# A helical minibinder against a DUF1788 domain protein

The binder covers a surface built from helices, neighbouring strands and loops on a DUF1788 domain-containing protein from a Leptospiraceae bacterium. Aromatic and aliphatic side chains lie there alongside charged ones. The binder is a helical protein of 84 residues.

Target sequence: MFLNCTAHKLTEEQINTIRELYTEVIVELKDDNSILHSKLVNCPSEIGELQELARNLLEYLKVKYSESKGKLVIHFPIGSPAFNALFFRHQERENLPLCFVFSHTERKSVDEKQEDGSVIKRSIFQFVKFIEI

Starting binder: SRAEELFEAAEGDKELMQAALALLFKFLLRSEFADEEELQAVVDTLDRWIEELGLPEQEERQLRAVMREIVEEQREAIRRRAAQ

Modelled complex:
Amino acid sequence: MFLNCTAHKLTEEQINTIRELYTEVIVELKDDNSILHSKLVNCPSEIGELQELARNLLEYLKVKYSESKGKLVIHFPIGSPAFNALFFRHQERENLPLCFVFSHTERKSVDEKQEDGSVIKRSIFQFVKFIEI
Amino acid sequence: SRAEELFEAAEGDKELMQAALALLFKFLLRSEFADEEELQAVVDTLDRWIEELGLPEQEERQLRAVMREIVEEQREAIRRRAAQ
């Protein structure tokens, strides 16, 4: 199972790579647990609430780890940097063999021709690979 | 280290910098530091990388508060091992 926790939709390149390297079973946290995803997107500012949210995500991931029979790949980031630090602290304390991946994208400059014949440069982001952490 | 290579290769890409930061946090959490000097080297690197992320002030304060908790736990662990 590949679980997308991020706020971003997966591109076709990402989906093709997931199916090649990992699994055909792709789950969106946004769809599977919309309440948890909403709290992560709108991360609280109080540290006690961040700690509770981190515990809730870890408990959800334990369920998904069991459902996937230990073949779970988790696509990050989600939440604030402070949340991520607390979350990884909890995950390390429980010593769970969870696999986390980040997307490596590269910024490419492409020329765009305007109606008046001028050329402007635009930045696009292209998916390269997943980075396992 | 893998984290340092990733952070330097990022060239200001915020998502890659966050991935490098996650790797360094996991190293901080998992390591048994021999002394304060070893720990401080990691702390100094974290401090620099957090500054380079350019987070909003509130988010930076939260991240640094969490970092201070983790670092203090590691300092206490160093002191306990030294007392044995």
């Amino acid at each position: 199972m590949f679980l997308n926790c991020t706020a971003h939709k997966l591109t076709e390149e990402q989906i093709n790579t997931i199916r090649e390297l990992y699994t055909e079973v792709i789950v969106e946290l946004k769809d599977d647990n919309s309440i948890l995803h909403s709290k992560l997107v709108n991360c609280p500012s109080e540290i006690g609430e961040l700690q509770e949210l981190a515990r809730n995500l870890l408990e959800y991931l334990k369920v998904k780890y069991s459902e996937s029979k230990g073949k779970l790949v988790i696509h990050f980031p989600i939440g604030s940097p402070a949340f991520n630090a607390l979350f990884f602290r909890h995950q390390e304390r429980e010593n769970l063999p969870l696999c986390f991946v980040f997307s490596h994208t590269e910024r490419k400059s492409v020329d765009e021709k305007q109606e008046d014949g001028s050329v402007i440069k635009r930045s696009i982001f292209q998916f390269v690979k997943f980075i396992e952490i | 280290s893998r984290a340092e290579e990733l952070f330097e290769a990022a060239e200001g890409d915020k998502e890659l910098m966050q991935a490098a930061l996650a790797l360094l946090f996991k190293f901080l959490l998992r390591s048994e530091f021999a002394d304060e000097e070893e720990l401080q080297a990691v702390v100094d690197t974290l401090d620099r990388w957090i500054e380079e992320l350019g987070l909003p002030e509130q988010e930076e304060r939260q991240l640094r508060a969490v970092m201070r908790e983790i670092v203090e736990e590691q300092r206490e662990a160093i002191r306990r091992r030294a007392a044995q």

All structures and outcomes here are computer predictions, with no binding measured. Each design edits the binder and is compared with the reference, the best design so far, which is initially the starting binder.

Design 1. R2Q and L6R, both in helix 1, are predicted to impair binding. In the reference, R2 hydrogen-bonds to the backbone of target E132 and L6 rests against target I131. Neither replacement keeps a steady contact. Glutamine is shorter than arginine, and arginine is a poor partner for a hydrophobic side chain, so either edit could be responsible.

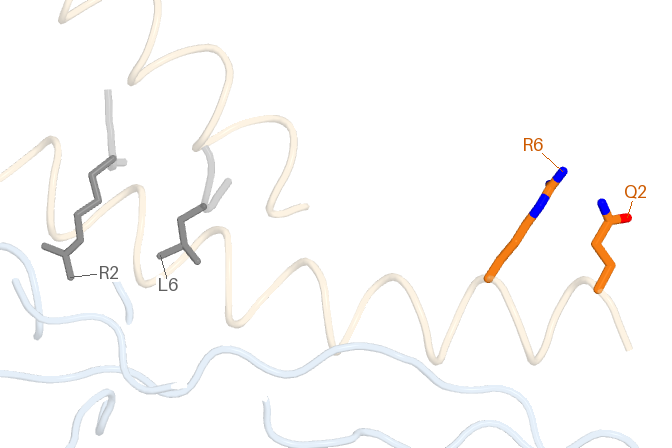
R2Q and L6R, with the old binder laid onto the new pose and no target residue near enough to draw; close-ups show old side chains in gray, new ones in orange and target residues in blue. Each close-up shows one of several predicted models, with close polar atoms joined by dashes; some don't hold up in repeat predictions, and the text doesn't count them.

Design 2. With K26Y in helix 2, predicted binding is reduced. The lysine hydrogen-bonds to target Q91, forms a salt bridge with target E92 and touches target I133. Tyrosine lies against target F88 and I133 but makes neither polar interaction. New contacts elsewhere apparently do not compensate.

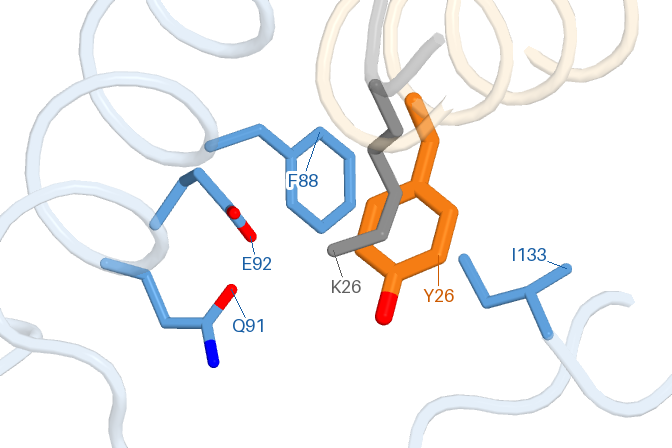
K26Y with target F88, Q91, E92 and I133.

Design 3. Combining L29W, R30D and E69Y is expected to give a weaker binder. W29 trades contact with target E92 for target L86 and a hydrogen bond to the backbone of target A85. Y69 reaches target I47 and Q51 but gives up a salt bridge to target R89. D30 replaces the salt bridge to target E92 with a close pairing of negative charges. The lost charge complementarity is a plausible cause, though no edit is isolated.

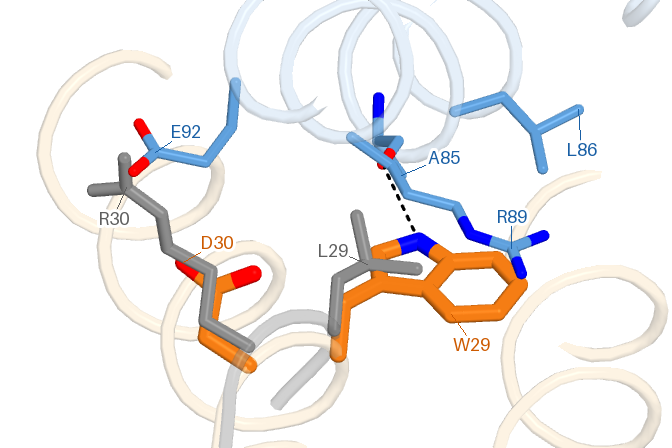
L29W and R30D with target A85, L86, R89 and E92, the old binder laid onto the new pose.

Design 4. The single edit L6M is computed to be unfavorable. Methionine meets target I131 just as leucine does, so the contacts do not explain the difference. The branched, less flexible leucine may simply fit better.

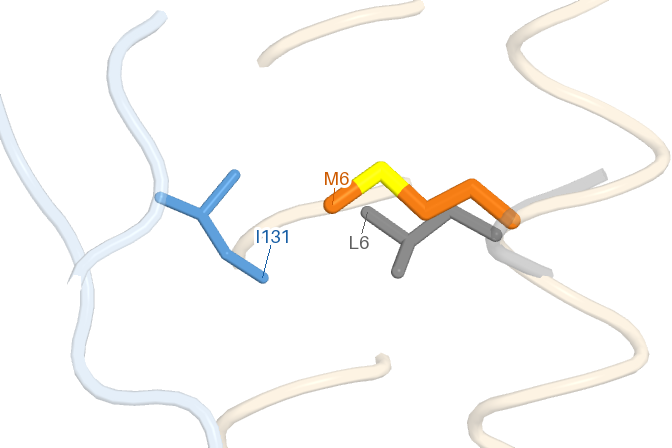
L6M beside target I131.

Design 5. V66P and E73Y, in helix 4, are expected to make a much weaker binder. The complex cannot be placed with confidence, leaving the new contacts unknown. In the reference, V66 sits against target A85 and L86, while E73 forms salt bridges with target R89 and R93. Proline tends to disrupt a helix and tyrosine removes the charge, so both are suspect.

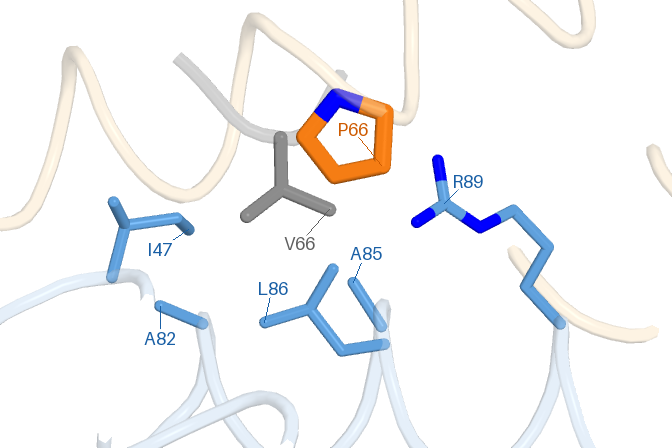
V66P with target I47, A82, A85, L86 and R89.

Design 6. The modelled interaction gets weaker with A22T, R30D and E73D. T22 keeps the alanine's contacts with target F88 and F102. D30 again brings a negative charge close to target E92, and binder K26 loses its bonds to target Q91 and E92. The shorter D73 still pairs with target R89 but no longer with R93. Erosion of this polar network is the likeliest explanation.

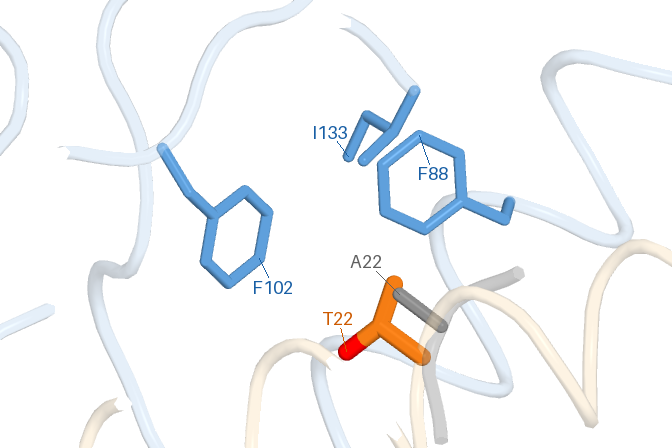
A22T with target F88, F102 and I133.

Design 7. A19F together with R30F is predicted to impair binding severely. F19 adds target I133 to the alanine's contact with target F102, while F30 touches target E92 without a salt bridge. Binder R2, L6 and L16 all lose their hold on the target's strands, suggesting that the added bulk displaces this end of the binder.

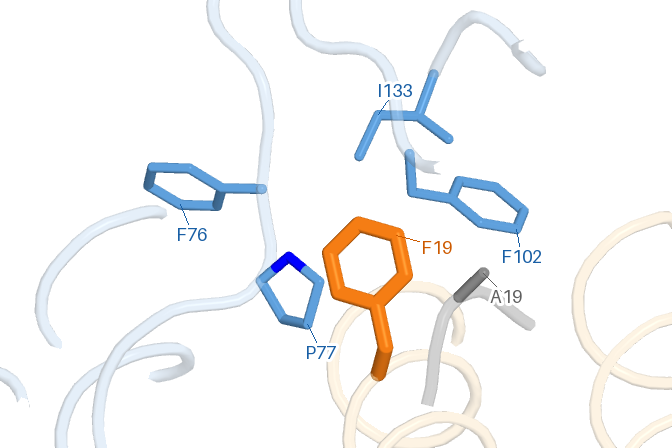
A19F with target F76, P77, F102 and I133.

Design 8. For R2Y, A19N and E59D, predicted binding is essentially unchanged. Y2 exchanges the backbone bond to target E132 for a hydrogen bond to target H104 and contact with target I131. N19 keeps target F102 and adds P77, while binder position 59 remains marginal. Binder L6 and L16 lose their contacts, so gains and losses may cancel. The starting binder remains the reference.

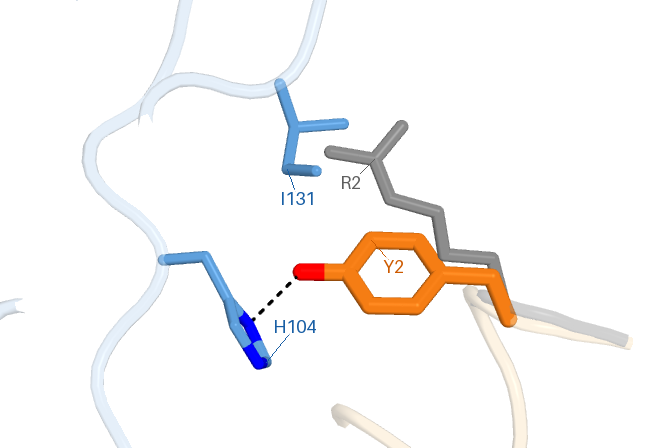
R2Y with target H104 and I131, the old binder laid onto the new pose.

Design 9. R2W, L29M and Q62F are computed to be strongly unfavorable, and no reliable binding arrangement emerges. In the reference, R2 and Q62 hydrogen-bond to the target backbone at E132 and S45, and L29 lies across target R89 and E92. A phenylalanine side chain cannot replace the bond from Q62, but the cause remains uncertain.

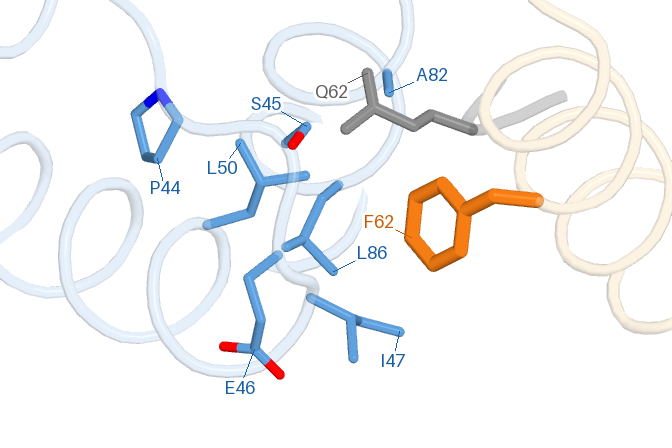
Q62F among target residues including S45, I47, A82 and L86.

Design 10. With F27Q in helix 2, predicted binding is improved. Neither side chain touches the target steadily, and the only new contact is between binder Q62 and target I47, which hardly explains the gain. A polar residue may suit this position in the binder itself. This design becomes the reference.

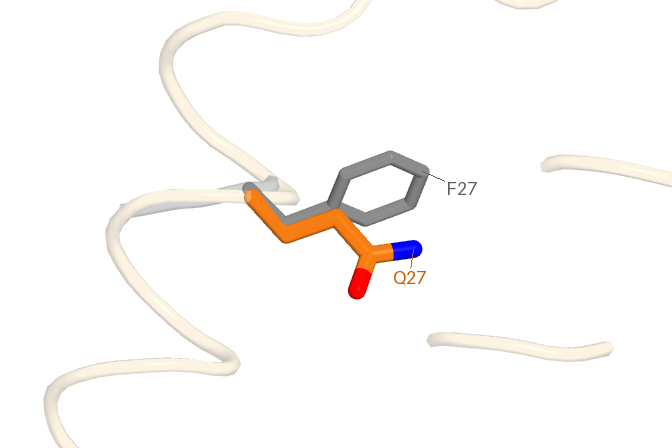
F27Q, with no target residue near enough to draw.

Design 11. D13H and K26L are predicted to impair binding. In the loop before helix 2, D13 only grazes target T105, whereas H13 meets target F125. L26 keeps the lysine's contacts with target F88 and I133 but loses the bonds to target Q91 and E92. This echoes K26Y and suggests that nonpolar contact alone is insufficient here, although D13H may contribute.

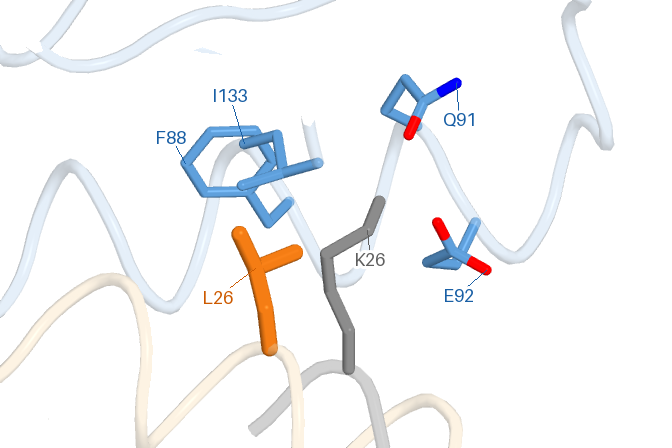
K26L with target F88, Q91, E92 and I133.

Design 12. The modelled interaction gets weaker with A9S, Q27F and L53F. Binder positions 9 and 27 have no steady target contact before or after, while F53 in helix 3 newly reaches target P81. Q27F undoes the edit of design 10, and binder Q62 loses target I47 again. That reversal could account for the result, though the other edits cannot be excluded.

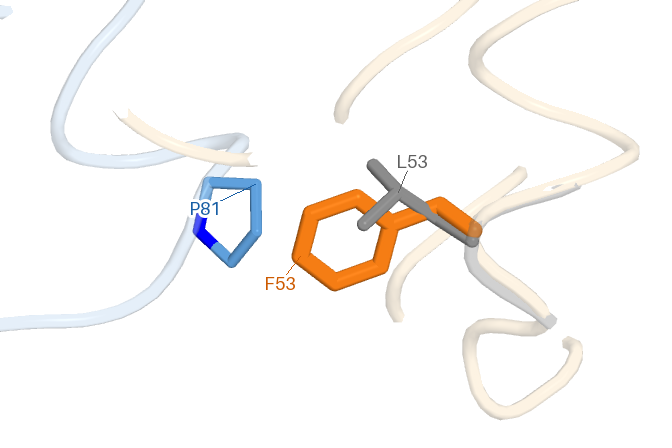
L53F beside target P81.

Design 13. L16A with L55Y is expected to give a stronger binder. A16 in helix 2 still touches target H104, and Y55, in a loop, still lies against target P81. Binder D13 now contacts target H104 and hydrogen-bonds to target T105. The smaller alanine may let the D13 loop approach the strand, and tyrosine may cover the proline ring better, but their shares are unknown. Both edits join F27Q in the new reference.

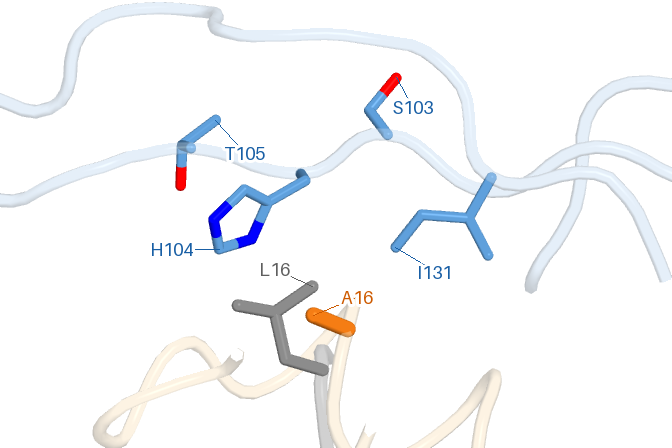
L16A with target S103, H104, T105 and I131.

Design 14. Q18M, A22N and L29V, all in helix 2, are predicted to improve binding. M18 meets target P77 where glutamine met target F102. N22 touches F102 as well as the alanine's partner, target F88. V29 retains target R89 and E92, and binder K26 gains further contact with E92. The helix may sit better on this largely nonpolar surface, although binder D13 loses its bond to the backbone of target T105. The three edits are carried forward together into the reference.

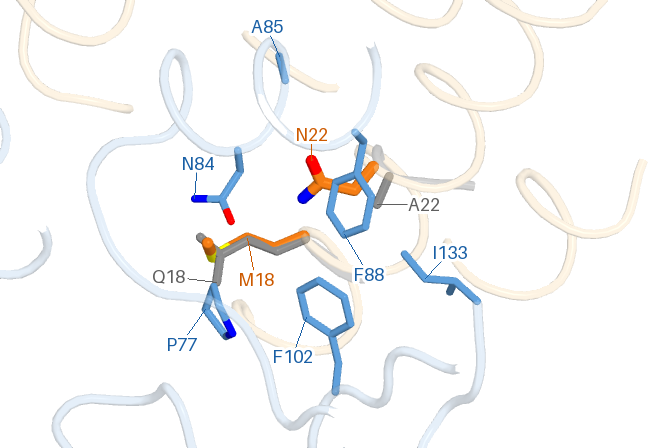
Q18M and A22N with target residues including P77, F88 and F102.

Design 15. With A19V, V29I and I70L, predicted binding is sharply reduced. V19 keeps target F102 but loses the alanine's contact with target I131. I29 adds target F88, and L70 meets target R89 as isoleucine does. Binder D13 leaves target H104 and T105 for F125. Extra bulk may shift helix 2, but no single edit can be blamed.

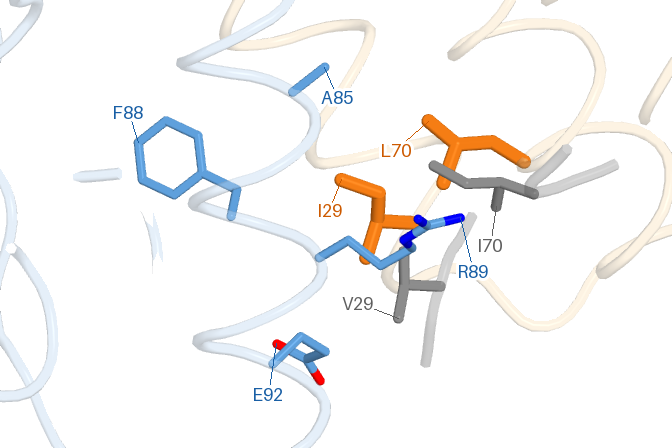
V29I and I70L with target A85, F88, R89 and E92.

Design 16. A19F alone is computed to be strongly unfavorable. The ring retains the alanine's contacts with target F102 and I131 and adds I133. However, binder L6 loses target I131, and binder D13 loses close contact with target H104 and T105. As in design 7, the ring appears to wedge its neighbours away from the strands.

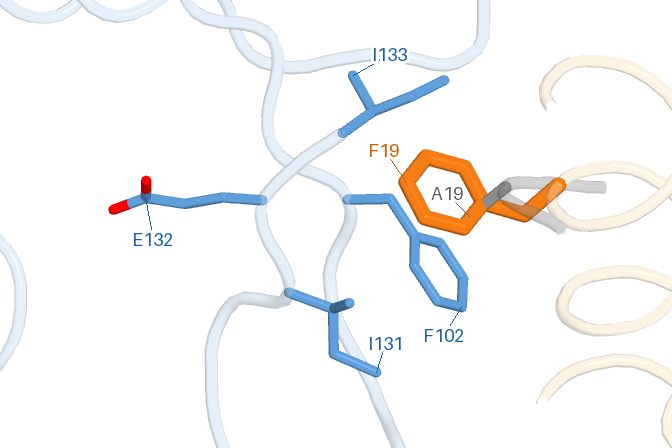
A19F with target F102, I131, E132 and I133.

The best design overall is design 14, which carries L16A, Q18M, A22N, F27Q, L29V and L55Y. It has a confidently modelled interface and is expected to be a much stronger binder than the starting sequence.

Final binder: SRAEELFEAAEGDKEAMMAALNLLFKQLVRSEFADEEELQAVVDTLDRWIEELGYPEQEERQLRAVMREIVEEQREAIRRRAAQ

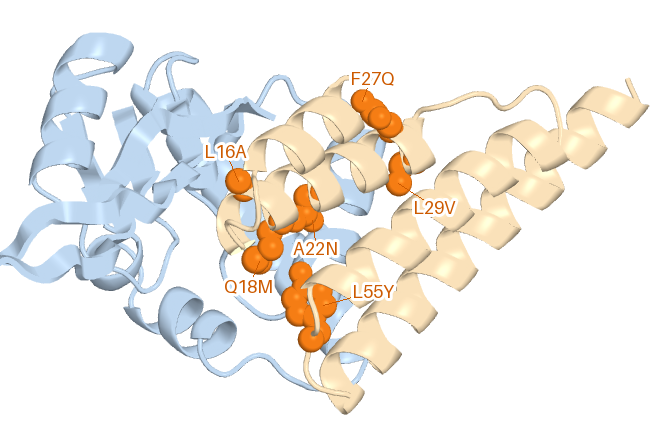
The final complex, with the target in pale blue, the binder in pale orange and side chains that differ from the start as orange spheres.

The predictions favor a close fit against the target's strands. Binder position 19, facing target F102 and I131, suits alanine and rejects phenylalanine, although asparagine is tolerated in one combination. Leucine is preferred at binder position 6, against target I131. Binder A16 and D13 cover target H104 and T105 in the best design, while M18, N22 and Y55 meet target P77, F88 and P81, respectively. These residues are supported only in combination. Away from the interface, glutamine is favored over phenylalanine at binder position 27.

On the target's helical face, the predictions favor complementary charge. Binder K26 has the clearest support, engaging target Q91 and E92. Binder R30 also pairs with E92, and binder E69 and E73 pair with the target's R89 and R93 patch, though these positions are edited only alongside others. Compact nonpolar side chains at binder positions 29, 66 and 70 fill in between. The changes to avoid are a ring at position 19, loss of the lysine at 26 and, less certainly, an acid facing target E92 or a proline within helix 4.